A minibinder against a DUF3304 domain-containing protein

The target is a DUF3304 domain-containing protein from Pseudomonadota.

Target sequence: MLKTTCRLLLSALMAMALTGCKPADPPPAAQGDTDMVPLQVSILNYTDTYIDTVYVNGSWAGSMSAHSGGAKFAGSAEVPRQWSPDYKLTIHWRDEALYEREREALFKREVVTEPYQKDEKGRMATLWIAFFPAGVIKLYPTFVGPGNSNFPERLLAPSWECEKRFPGNSKCFAPISSQEQHAGQNRKSEAP

Starting binder: MLRPSDLTMEQHEALMDWARKQKGAKGRKAAVAALQKNYGFSAEEIYAMFPSVFDDKFLERLAR

The two are predicted to dock like this:
């Protein structure tokens, strides 16, 4: 009895530990829901305006100068493993026009993502938050980046999409940030 | 150690408002140092979080 009881308790503890050490699933979804997957967040700015700040579900997702993006990842957001037209992310953002008019205000929109684009193992890496003219926002959950032939709508990186429409126009070149001035180089991953 | 995404939107916006009040090259340098000390953010994170304070290109666009 005593030996049997000790073995059962030890086995139960080891079983709980083994259960708790299951093969790594994606990072847990909010509230313990295992059908959520985390994605890295990155901003694509296809507009002529500087986007001062972006938040996804209340988490900071970055800032982005005009016609820029494709390289920096500023946080994460969670989406359901199975795409649903009923699941919305809350996007808050401010551009230079709103900043100048009401600098403490934010635009807000509930956005359904575009259908997921997964690799052959069903994985996605990035939630791309794409800003287009006239206040259009699209969210692309995918495993590729802009400029890849499989990227949704075959979008190029913002500077190259701008170059397509306005060949040689200096507005299409990403401005150098203060932090990039010390590196002396622009990012090369934004171009095909 | 805090990451920028660990702040709530309200906290992030409040910190931006504080950072905006730190003027001039001396004020900007002190603001970066204070943010590094008090929150553990890297300089790169700080510059990306607050372009309206630290990005001269943003400020130049507003002046036009």

Every structure and binding outcome here is a computational prediction, not an experimental measurement.

The first step is A43W, which is computed to be strongly negative for binding compared with the starting binder. Ala43, in binder helix 3, has no consistent contact with the target, and with tryptophan there the binder cannot be placed reliably. The large ring may disturb the binder's own packing, but the contacts offer no explanation. The change is dropped.

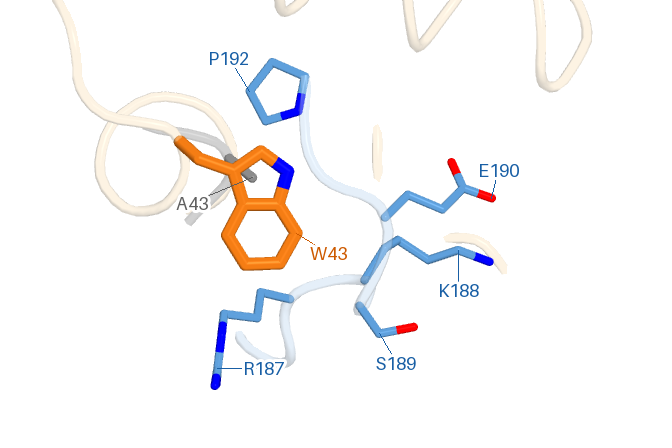
A43W near target Arg187, Lys188 and Glu190, with the old side chain gray, the new one orange and target residues blue. Here and below, any dashes link polar atoms that lie close in one sampled model; the description keeps to bonds found in a majority of the models.

Variant D17R behaves in the prediction as an improved binder. Asp17, in binder helix 1, holds a negative charge close to target Glu104, whereas arginine rests against that glutamate. Relieving the repulsion with a flexible, positive side chain probably helps. Binder Ser5 also gains a backbone hydrogen bond to target Ser59. This variant becomes the parent sequence, on which further changes are made.

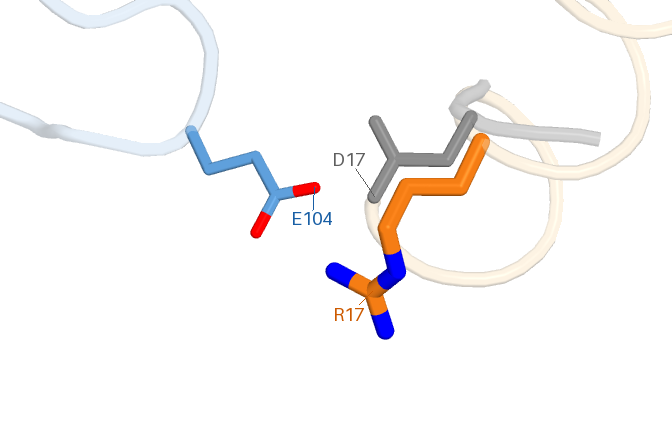
D17R beside target Glu104.

With Y47F, the binder is predicted to hold the target far more loosely. Tyr47, in binder helix 3, lies against target Gln179, while phenylalanine finds no lasting partner. Neighboring binder Ala48 also loses target Trp60 and Ser63. Only a hydroxyl has been removed, which suggests that this ring needs its polar tip. Tyr47 stays.

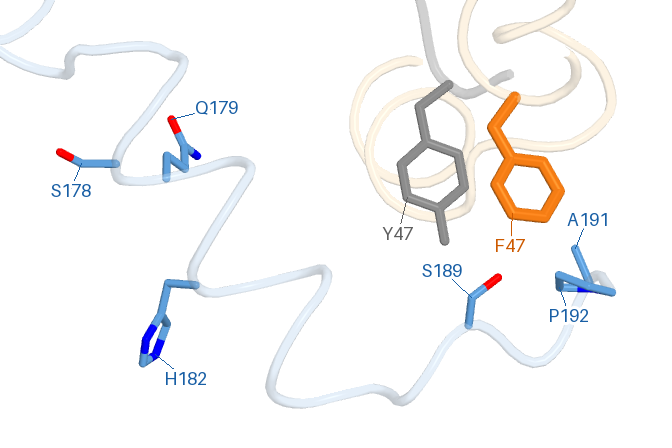
Y47F near target Ser178, Gln179 and His182.

The R17F variant is expected to bind much less strongly than the parent sequence. Phenylalanine still touches target Glu104, but the binder shifts, and its Arg20 and Tyr47 lose target Arg103 and Gln179, respectively. A nonpolar ring is presumably a poor partner for a carboxylate. Arg17 is kept.

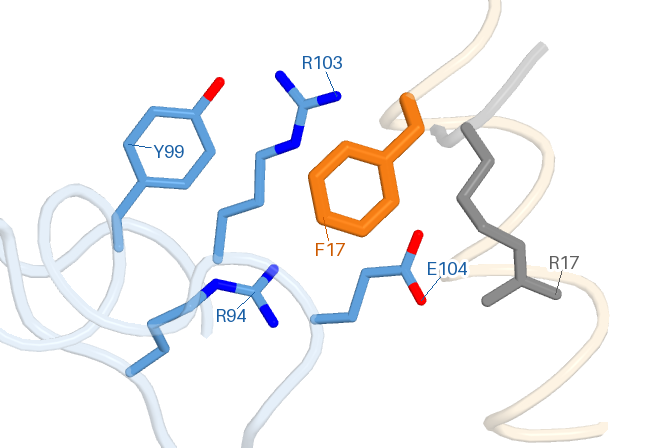
R17F among target Arg94, Tyr99, Arg103 and Glu104.

The E13R mutant looks like a large setback in the prediction. Glu13, in binder helix 1, hydrogen-bonds to target Tyr55 and forms a salt bridge with target Arg94. Arginine loses both bonds and puts a positive charge beside Arg94. The binder moves and gains salt bridges to target Glu104, but these apparently cannot replace the original pairing. The change is discarded.

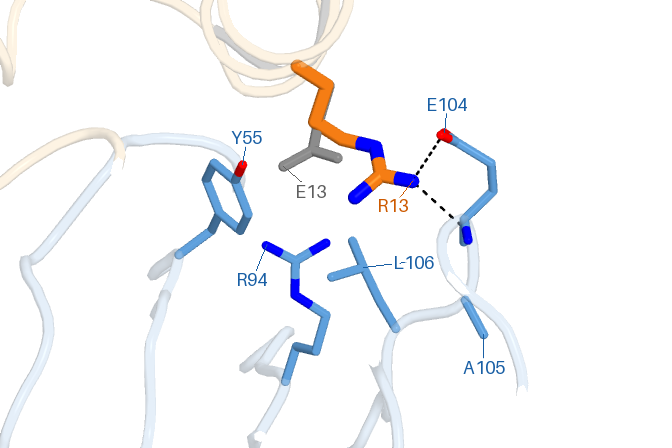
E13R, superimposed, with target Tyr55, Arg94, Glu104 and Leu106.

For predicted binding, D55A is highly detrimental. Asp55, in the binder loop before helix 4, touches and hydrogen-bonds to target Tyr50. Alanine's methyl group cannot make that bond and keeps no stable contact. The binder repositions, losing helix 3 contacts as well, so the polar link may help orient it. Asp55 remains.

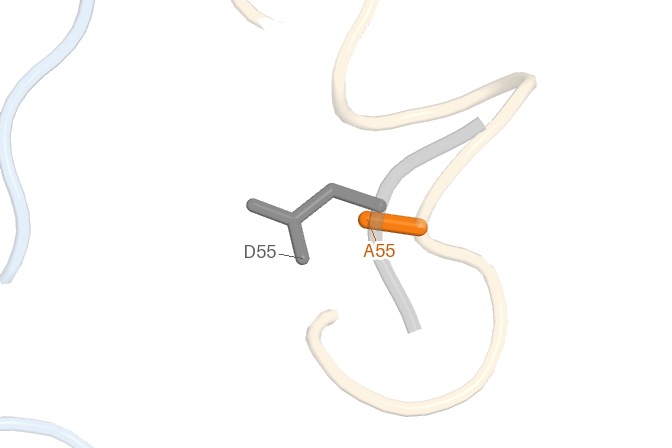
D55A, with the old and new side chains superimposed.

Computed against the parent sequence, R17E is negative for binding. Glutamate still reaches target Glu104 but brings back a pairing of like charges, and binder Ser5 and Tyr47 lose their contacts. Both acidic residues fare worse than arginine here, which supports repulsion as the cause. Arg17 is retained.

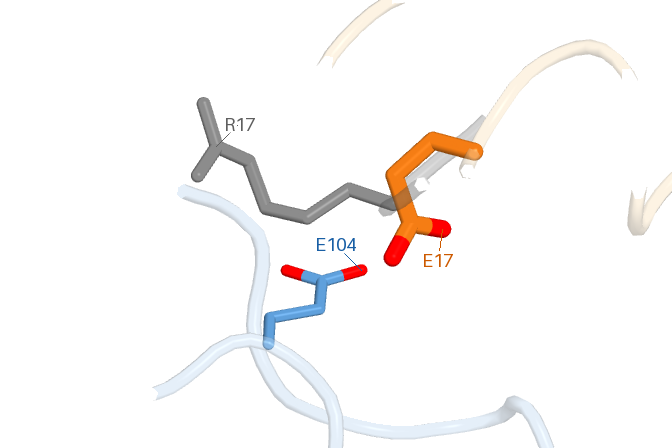
R17E beside target Glu104.

Variant R17Y is modelled as a severely compromised binder. Arginine lies against target Glu104, but the tyrosine variant yields no trustworthy arrangement from which to read contacts. Taken with phenylalanine, it suggests that aromatic rings suit this position poorly. The parent sequence stands.

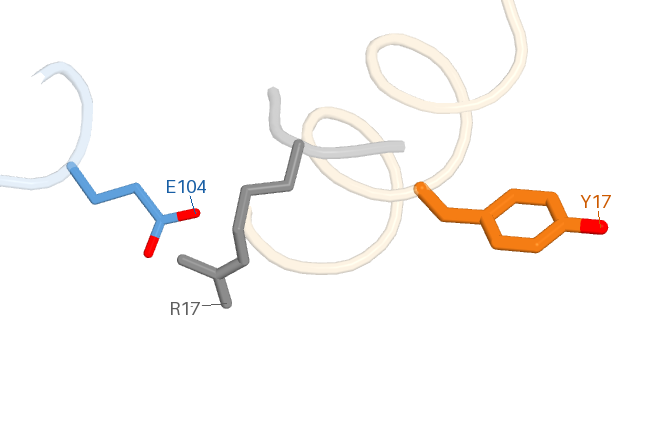
R17Y, superimposed, with target Glu104.

With S5I, the binder is predicted to grip the target much more loosely. Ser5, in the binder's opening loop, makes a backbone hydrogen bond to target Ser59. Isoleucine only grazes target Ala74 and Gly75, and the displaced binder loses helix 3 contacts. A bulky, branched side chain may prevent the close approach that a backbone bond needs. Ser5 stays.

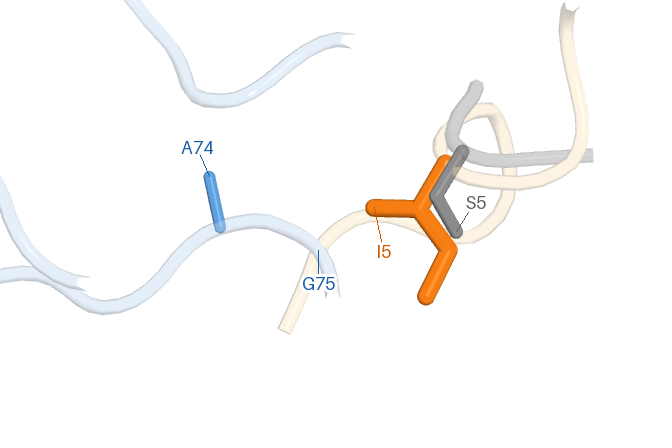
S5I, superimposed, with target Ala74 and Gly75.

The K57E variant is expected to bind more strongly. Lys57, in binder helix 4, simply rests on target Ser177. Glutamate instead sits against target Tyr50 and Pro175 and hydrogen-bonds to target Ser65 and Ser178. A carboxylate readily accepts hydrogen bonds from serine hydroxyls, which plausibly explains the gain. K57E joins D17R in the parent sequence.

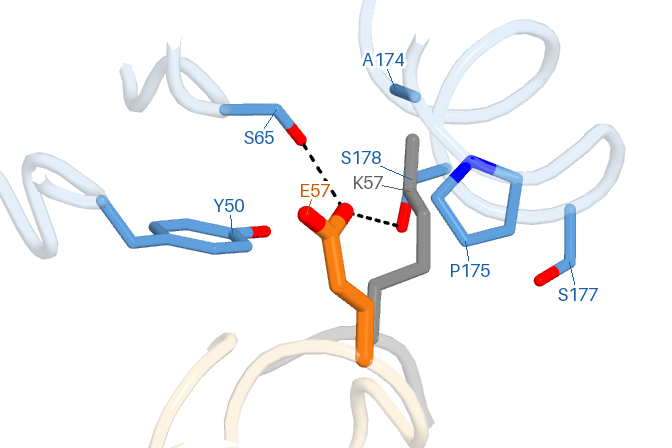
K57E among target Tyr50, Ser65, Pro175, Ser177 and Ser178.

The F58Q mutant looks like a major loss in predicted binding. Phe58, in binder helix 4, is surrounded by target Tyr50, Asp52, Glu96 and Tyr99. Glutamine holds on to none of them, and the binder slips out of position. The broad ring likely supplies packing between the tyrosines that a flexible amide cannot. Phe58 is kept.

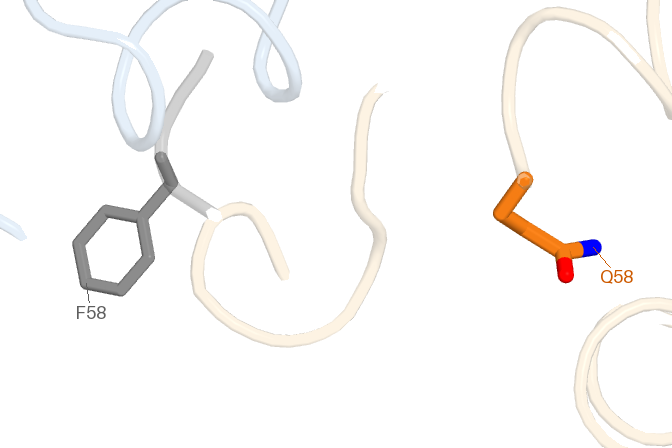
F58Q, with the old and new side chains superimposed.

For predicted binding, E45D is neutral. Glu45, in binder helix 3, only brushes target Lys188, and aspartate has similarly faint contact with target Trp60. A salt bridge appears between binder Glu44 and target Lys72 without evident benefit. Position 45 seems peripheral, and the change is not adopted.

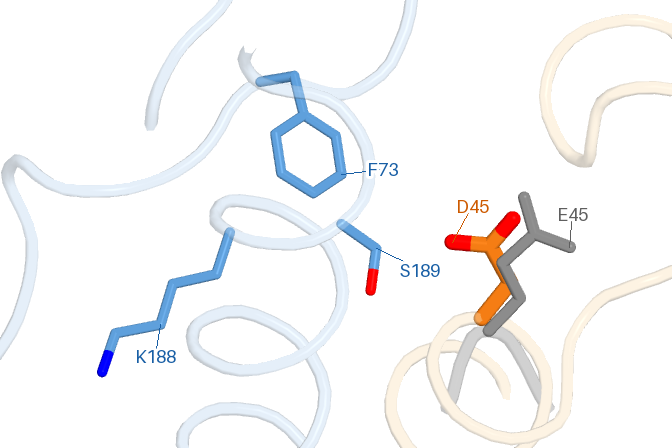
E45D near target Phe73, Lys188 and Ser189.

Computed against the parent sequence, D55N is flat for binding. Binder Asp55 by now hydrogen-bonds to target Ser178 and Gln181 as well as Tyr50, and asparagine keeps only the Tyr50 interaction. Set beside the alanine result, this suggests that the bond to Tyr50 matters more than the charge. Asp55 is carried forward.

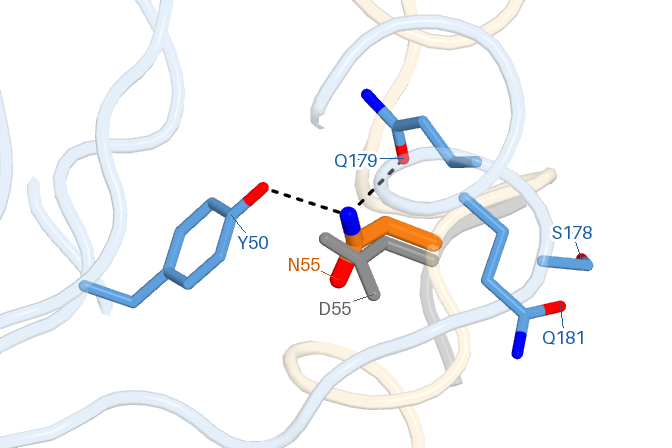
D55N near target Tyr50, Ser178 and Gln181.

Variant A48E is modelled as roughly equivalent to the parent sequence. Ala48, in binder helix 3, touches target Trp60 and Gln185 and makes a backbone hydrogen bond to target Ser63. Glutamate retains only Trp60, so the other contacts appear dispensable. The parent sequence is unchanged.

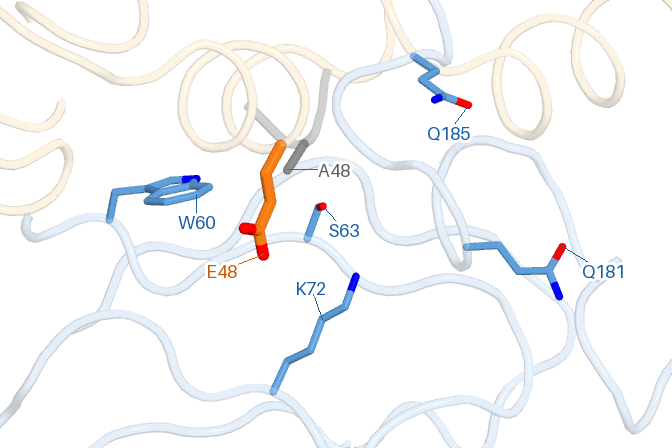
A48E near target Trp60, Ser63, Lys72 and Gln185.

With R20L, the binder is predicted to hold the target more tightly. Arg20, in binder helix 1, lies against target Tyr99 and Arg103, which leucine hardly reaches. Meanwhile binder Met16 gains contact with target Arg94, and binder Ala48 leaves target Trp60. The benefit may come from removing a positive charge near Arg103 or from the new methionine packing. R20L enters the parent sequence.

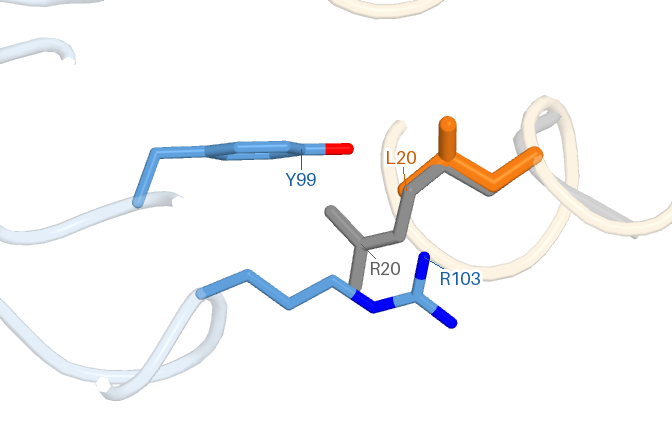
R20L, superimposed, with target Tyr99 and Arg103.

The L62Y variant is expected to bind far less strongly. Leu62, in binder helix 4, fits against target Tyr99 and Glu100, whereas tyrosine meets target Glu96 instead. The binder shifts, and its Arg61 loses target Tyr50 and a hydrogen bond to the backbone of target Asp48. The ring is probably too large for this spot. Leu62 stays.

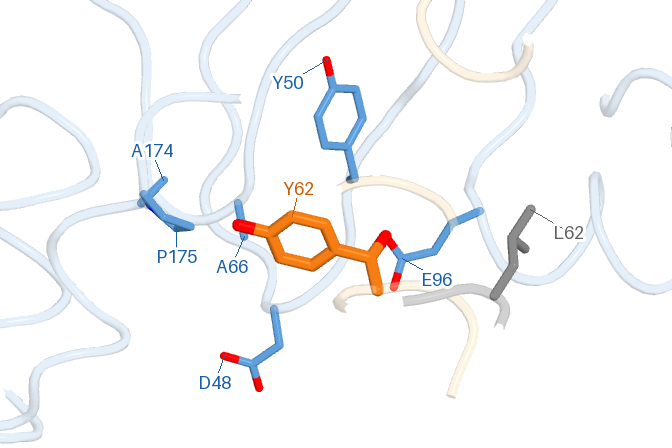
L62Y, superimposed, with target Asp48, Tyr50 and Glu96.

The best design is D17R+K57E+R20L, which has a confidently modelled interface and is predicted to bind far better than the starting binder.

Final sequence: MLRPSDLTMEQHEALMRWALKQKGAKGRKAAVAALQKNYGFSAEEIYAMFPSVFDDEFLERLAR

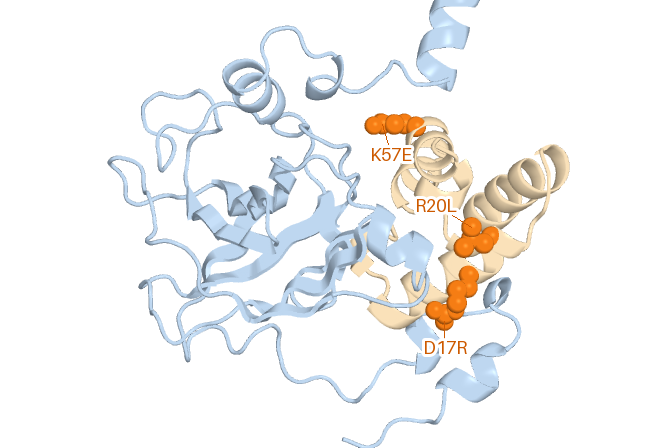
The whole final complex, with the target pale blue, the binder pale orange and the changed side chains as orange spheres.

The predictions favor a binder that covers two patches of this target. Around target Tyr55, Trp60 and Arg94, they favor glutamate at binder position 13 to pair with Arg94, and a small residue at position 5 for the backbone bond to target Ser59. Binder Pro4, Met9, His12 and Met49 also pack here, though they are untested. Nearby, arginine at binder position 17 suits target Glu104, and uncharged leucine at position 20 suits the surroundings of target Arg103.

Around target Tyr50 and Tyr99, the predictions favor a binder with phenylalanine at 58, leucine at 62, a hydrogen-bonding aspartate or asparagine at 55, and glutamate at 57 reaching target Ser65. Binder Tyr47, against target Gln179, does better with its hydroxyl, while binder positions 45 and 48 tolerate the acidic changes tried. The predictions argue against like charges facing target Arg94, Arg103 or Glu104, against aromatic rings at binder position 17, and against added bulk at binder positions 5, 43 and 62.